Point mutations in a minibinder against a MobA/VirD2-like nuclease

The target was a MobA/VirD2-like nuclease domain-containing protein from Nostocaceae.

Target sequence: MRMIIEESAIESFSILEEIAWNRKTCSVSFLDIHAETSEIIASFQALSYRRPKLKKVGIYTIITLKNLHQPLTEESCQQILNQYVHGIGWDDLQSISFWEITPDSLHLHIIFNRVTPTGKLIDLACLGADWKQYELLQRCCSQVVQKSLSQWDQGKLNSSSRVGIQISV

Starting binder: MSELARRLLAEGWTVIEARDLTSGDRILVAFDPSGRKSLTVIHIPGRQPVRIVIVDGVPDAEFISDEEAEEVLR

Predicted structure:
Amino acid sequence: MRMIIEESAIESFSILEEIAWNRKTCSVSFLDIHAETSEIIASFQALSYRRPKLKKVGIYTIITLKNLHQPLTEESCQQILNQYVHGIGWDDLQSISFWEITPDSLHLHIIFNRVTPTGKLIDLACLGADWKQYELLQRCCSQVVQKSLSQWDQGKLNSSSRVGIQISV
Amino acid sequence: MSELARRLLAEGWTVIEARDLTSGDRILVAFDPSGRKSLTVIHIPGRQPVRIVIVDGVPDAEFISDEEAEEVLR
Repeated sequence: MRMIIEESAIESFSILEEIAWNRKTCSVSFLDIHAETSEIIASFQALSYRRPKLKKVGIYTIITLKNLHQPLTEESCQQILNQYVHGIGWDDLQSISFWEITPDSLHLHIIFNRVTPTGKLIDLACLGADWKQYELLQRCCSQVVQKSLSQWDQGKLNSSSRVGIQISV
Repeated sequence: MSELARRLLAEGWTVIEARDLTSGDRILVAFDPSGRKSLTVIHIPGRQPVRIVIVDGVPDAEFISDEEAEEVLR
């Protein structure tokens, strides 16, 4: 499995117009998932204005999984995202994420507000500084993929155990 | 993608390539399929690149040349 992670500080939430284009929303935190993109941008801006001199207002993370043996389910992708965000300690940040699922890949796009709902500022020096977050992501992805294979195998065994009840096909 | 990353993927390793587009920081982390080995290469612009090899939980870190790092992090 190949993983590609790109992280950047952003100066404007208007980038969401481009990021949201033709992509499905995966999840939100401290946002209305049913809101239009312009309303989501306004919500991000309203929170970031608690720090009106701030130039780098957000964090943009792209996670790409490639060389998958089978397509991930939406549930599996949601699980990877939730475990990752929880593991890095950013559950309490205003965020939105989008996904694209193909037969052999996953593309996750995540926008975080650097200003917390309580008005605190996230330090940009935490991006990649410890590399431990990438090890955590690898564990989350590997566990989810292995769990999906185990569920498939259990379902196959259960079908086999019922073969003796069904006389013919 | 680097030739080393391609070879490691073909050998069944999990390869993670991470970049901070703001700072220019680049990291490769690779885990072998047996779970015995990992490789990490880190380049922070303006600093000497580092390679970290872990075998059976024992780390070995060394500074590498910019050319060696570029061949991995390309």

All structures and binding changes here were computed, not measured, with each outcome reflecting how a structure prediction model rated that mutant's interface.

1. Mutating binder Arg19 to Val reduced predicted binding relative to the starting design. Both residues made backbone hydrogen bonds with target Ile5 and Glu7, and Val also packed against target Glu6. The binder shifted, but with the strand pairing intact, the contacts did not explain the loss.

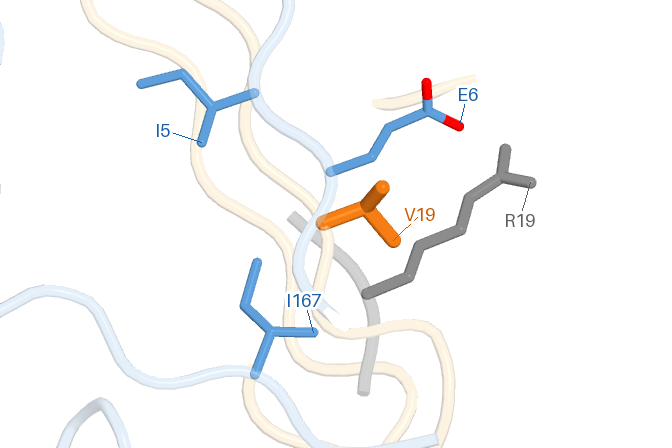
Arg19 to Val, with the old side chain in gray, the new one in orange, and target Ile5, Glu6 and Ile167 in blue. Only one of the repeated predictions is pictured each time, with dashes for its possible hydrogen bonds; the text follows the consensus of the predictions, so the two can differ.

2. Asp25 to Asn improved predicted binding and became the incumbent. In the binder's second strand, Asp had made no lasting target contact. In a shifted pose, Asn hydrogen-bonded to the backbone of target loop residues Leu127 and Gly128. An amide can donate hydrogen bonds to backbone carbonyls where a carboxylate cannot, which probably accounted for the gain.

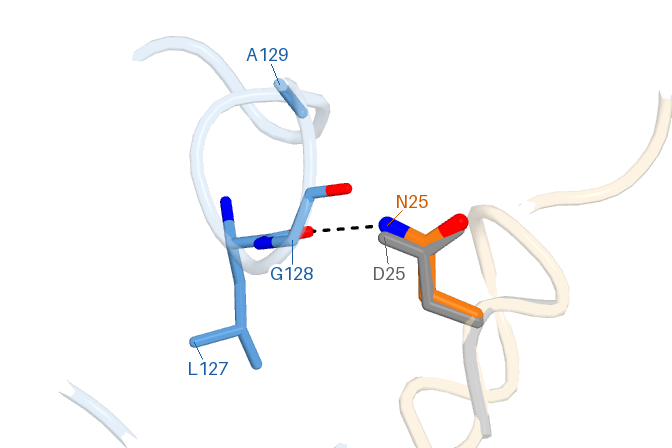
Asp25 to Asn, beside target Leu127, Gly128 and Ala129.

3. Ser34 to Thr was inferior to the incumbent by the score. This binder loop position had no consistent target contact with either side chain. The pose moved, but no direct interaction explained the result.

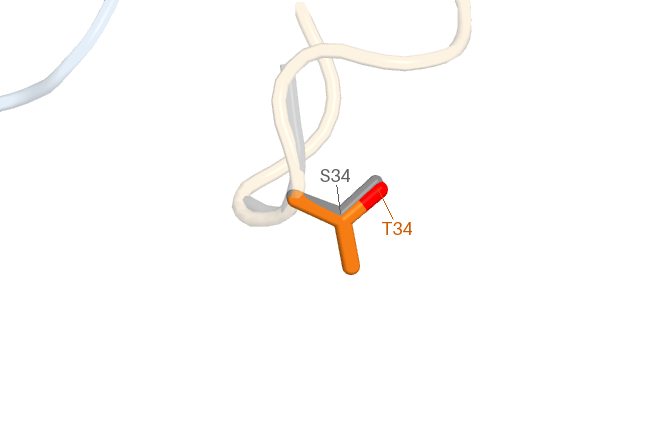
Ser34 to Thr, with no target residue near enough to draw.

4. With Asp20 to Trp, predicted affinity fell. Asp, in the binder's first strand, had sat near the like charge of target Glu7. Trp hydrogen-bonded to that residue and added packing against target Gly128 and Tyr134. These contacts looked favorable, so the cost may have come from repositioning the binder around a bulky ring.

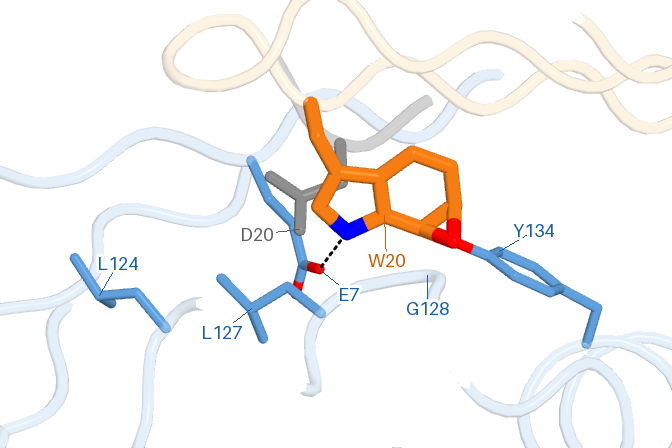
Asp20 to Trp, among target Glu7, Leu127, Gly128 and Tyr134.

5. The Val53 to Trp mutant was predicted to bind more weakly. Neither residue, in the binder's fourth strand, engaged the target steadily. However, the pose changed and binder Asn25 lost its hydrogen bond to target Leu127, suggesting an indirect effect.

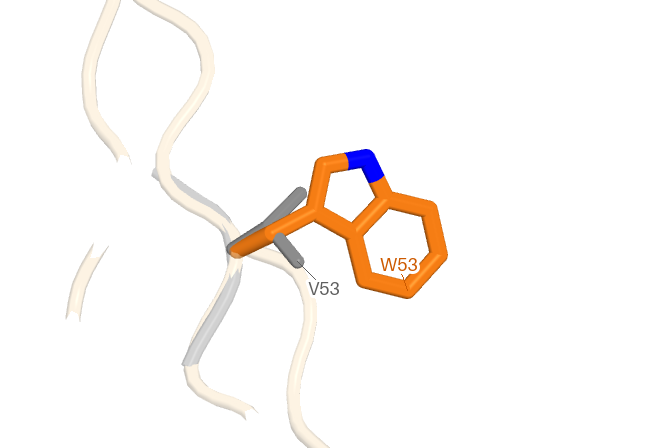
Val53 to Trp, with no target residue in drawing range.

6. Ile16 to Lys together with Leu21 to Gly greatly reduced predicted binding, and the binder could not be placed reliably. Ile16 had packed against target Met3 and Cys141, while Leu21 had paired with the backbone of target Glu7. A charge in a nonpolar patch or a loosened loop could each have been responsible.

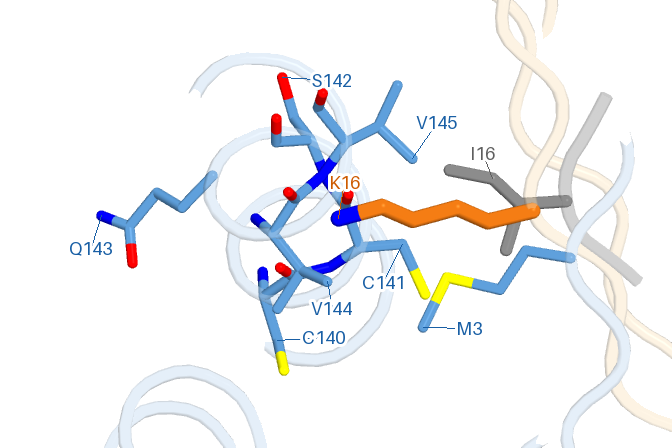
Ile16 to Lys, near target Met3 and Cys141.

7. Predicted affinity fell sharply with Ser38 to Arg, in the binder's third strand. Ser had only grazed target Gln138, whereas Arg formed a salt bridge with target Glu135. The accompanying shift put binder Arg19 near target Arg2, and that repulsion may have helped outweigh the new ion pair.

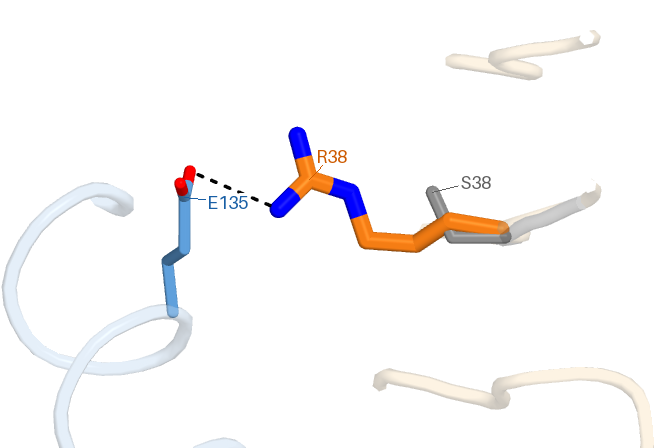
Ser38 to Arg, with target Glu135.

8. Ala18 to Ile was far inferior by the score. Both side chains rested against target Ile5, but the binder moved, its Thr22 lost packing with target Ala9, and its Arg19 again approached target Arg2. There was probably too little room for a branched side chain on this part of the first strand.

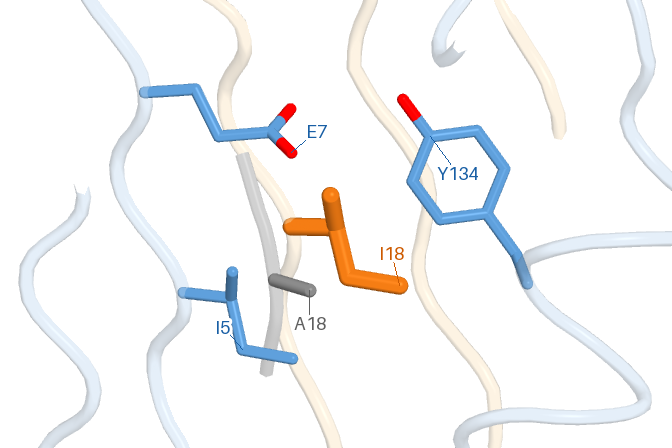
Ala18 to Ile, beside target Ile5, Glu7 and Tyr134.

9. Ile27 to Thr raised predicted affinity and joined Asn25 in the incumbent. Ile, in the second strand, had packed against target Tyr134. In an adjusted pose, Thr kept that contact, reached target Trp131 and hydrogen-bonded to the backbone of target Gly128. Its methyl and hydroxyl groups seemed well matched to a spot where aromatic rings meet exposed backbone.

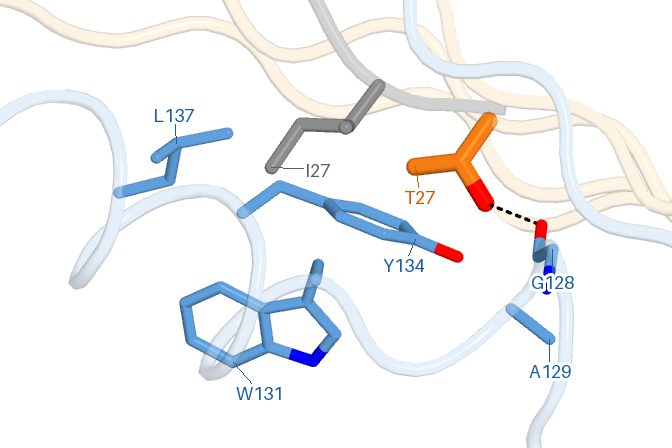
Ile27 to Thr, with target Gly128, Trp131 and Tyr134.

10. Ile44 to Asn was expected to reduce affinity. Ile, in a binder loop, had packed against target Ala129, which Asn only brushed. A polar amide was presumably a poorer partner for the alanine methyl group.

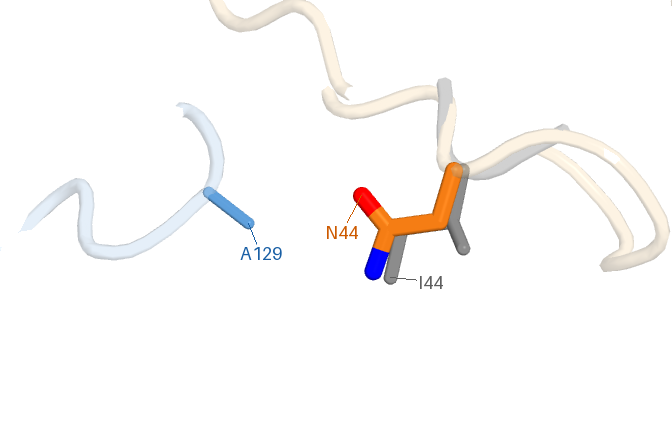
Ile44 to Asn, next to target Ala129.

11. The Thr27 to Met mutant was predicted to bind much more weakly. Met still contacted target Trp131 and Tyr134 but lacked the hydrogen bond to target Gly128. As the pose shifted, binder Asn25 also lost its bond to target Leu127. With both Ile and Met behind Thr, the hydroxyl appeared to matter more than extra hydrophobic surface.

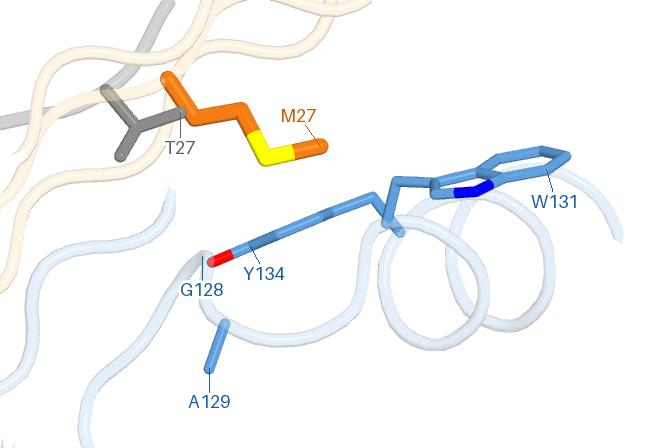
Thr27 to Met, with target Gly128, Trp131 and Tyr134.

12. Ile16 to Val combined with Asp20 to Ser improved predicted binding, and both were carried forward. Val kept contact with target Met3, Ile5 and Gln138 but gave up Tyr134. Ser removed a negative charge and hydrogen-bonded to the backbone of target Glu7, although binder Leu21 lost its own bond there. Binder Ser23 also gained a bond to the backbone of target Leu127. The credit could not be divided between the mutations.

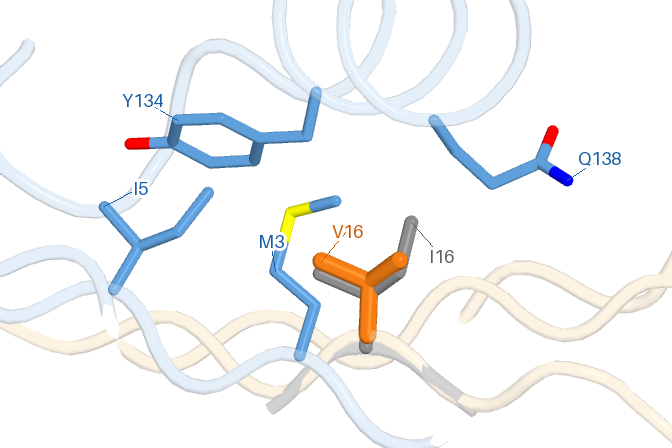
Ile16 to Val, among target Met3, Ile5, Tyr134 and Gln138.

13. Leu9 to Arg plus Val16 to Arg caused a large fall in predicted affinity and left no dependable model of the complex. Leu9, in the binder's helix, had lain against target Arg2, where another positive charge could be repelled. Val16 had occupied the largely nonpolar patch at target Met3 and Ile5. Either mutation might have disrupted the interface.

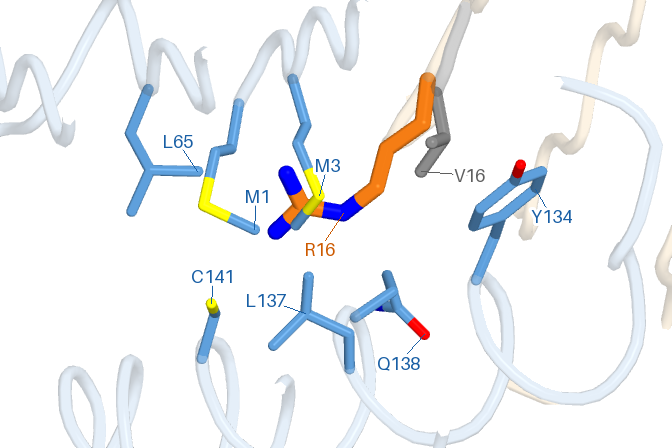
Val16 to Arg, near target Met3, Tyr134 and Gln138.

14. Arg19 to Lys with Ile52 to Val left predicted binding essentially unchanged, so the incumbent stayed. Lys preserved the backbone pairing but only packed against target Glu6, with which Arg had by now formed a salt bridge. The shorter Val52 lost contact with target Trp131. Neither lost interaction seemed essential.

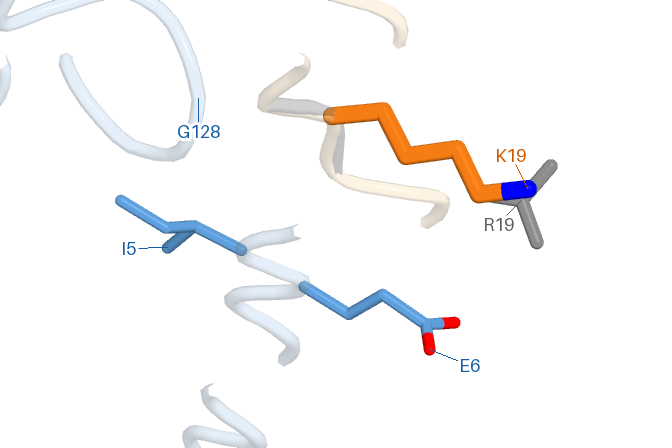
Arg19 to Lys, with target Ile5, Glu6 and Gly128.

15. Reverting Asn25 to Asp strongly reduced predicted binding. Asp still touched target Gly128, but the hydrogen bonds Asn now made to the backbone of target Ala125 and Leu127 disappeared, as did those from binder Ser20 and Ser23. This supported the inference from mutant 2 that the target loop favored a neutral donor here.

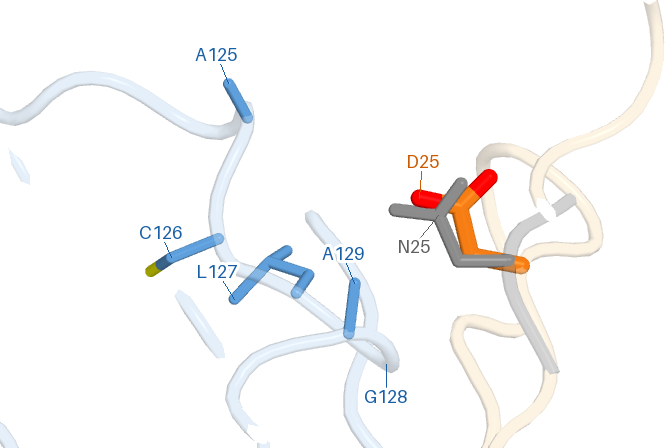
Asn25 to Asp, alongside target Ala125 through Ala129.

16. Ser20 to Asn was far inferior to the incumbent by the score. Asn stayed against target Leu127 but lost the bond to the backbone of target Glu7, which paired with binder Leu21 again. Polarity alone was apparently insufficient, perhaps because only the short hydroxyl had suitable reach.

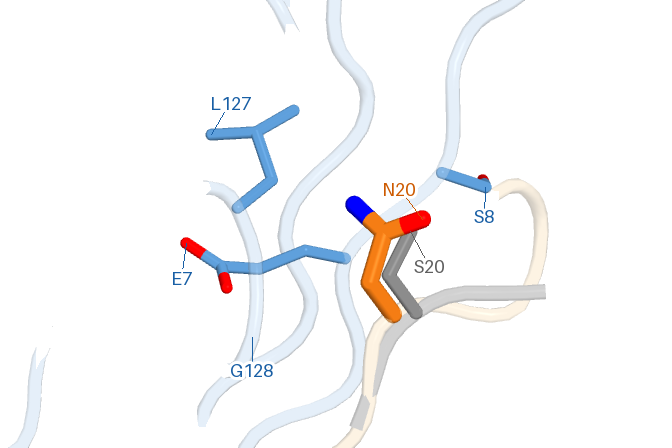
Ser20 to Asn, with target Glu7, Ser8 and Leu127.

17. Glu17 to Trp together with Ser23 to Gly was expected to reduce affinity greatly. Trp kept the backbone pairing with target Met3 and Ile5 but replaced a salt bridge to target Arg2 with simple packing. Gly lost the hydrogen bond to target Leu127, and binder Ser20 lost its bond to target Glu7. Both mutations removed polar interactions, so neither could be singled out.

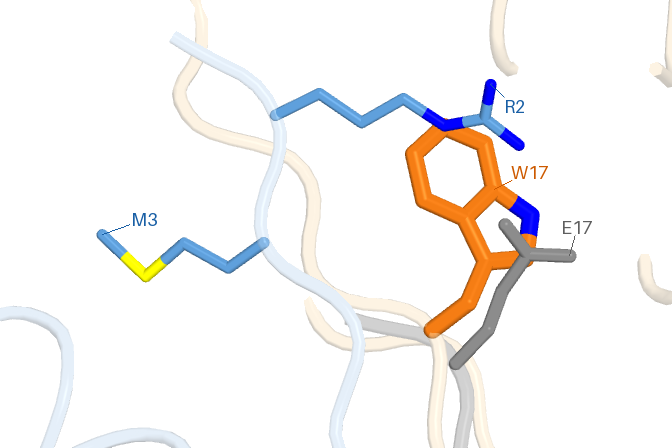
Glu17 to Trp, beside target Arg2 and Met3.

18. With Ser20 to His, predicted affinity dropped steeply. His packed against target Ser8 and Leu127 without bonding to the backbone of target Glu7. Binder Thr22 and Ser23 also lost their hydrogen bonds, and new contacts elsewhere did not compensate. Like Trp and Asn, His was probably too large for this position.

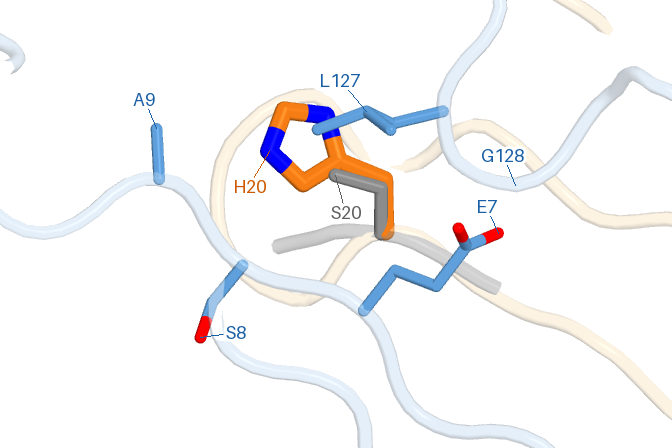
Ser20 to His, among target Glu7, Ser8, Ala9 and Leu127.

The best design overall was mutant 12, carrying Ile16 to Val, Asp20 to Ser, Asp25 to Asn and Ile27 to Thr. It was predicted to bind much more tightly than the start, with a confidently modelled interface.

Final binder: MSELARRLLAEGWTVVEARSLTSGNRTLVAFDPSGRKSLTVIHIPGRQPVRIVIVDGVPDAEFISDEEAEEVLR

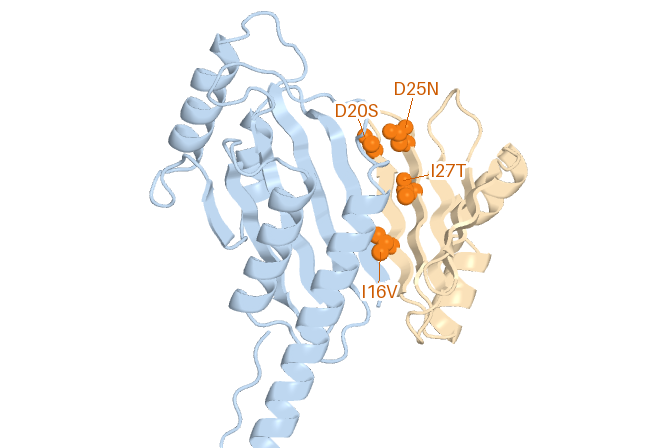
The final complex, with the target in pale blue, the binder in pale orange and the mutated side chains as orange spheres.

The predictions favored a binder whose first strand paired with the target's N-terminal strand through the backbones of binder Val15, Glu17 and Arg19. Along that binder strand, they preferred small side chains, Ala at 18 and Ser at 20, and Arg over Val at 19, with Lys apparently tolerated. A nonpolar residue at 16 and Glu17 opposite target Arg2 also looked useful, though that evidence came only from double mutants.

The clearest predicted gains came from neutral hydrogen-bond donors facing the backbone of the target loop from Ala125 to Gly128: binder Asn25 and Thr27, possibly helped by Ser23. Around them, binder Ile44 supplied nonpolar packing against target Ala129, while binder Val29, Thr40 and Ile42 lay against target Trp131. The predictions disfavored extra bulk at binder positions 18 and 20, Asp at 25, purely hydrophobic residues at 27, Arg at 38 and probably positive charge at 16. An added contact was no guarantee of better predicted binding, especially when the rest of the interface moved with it.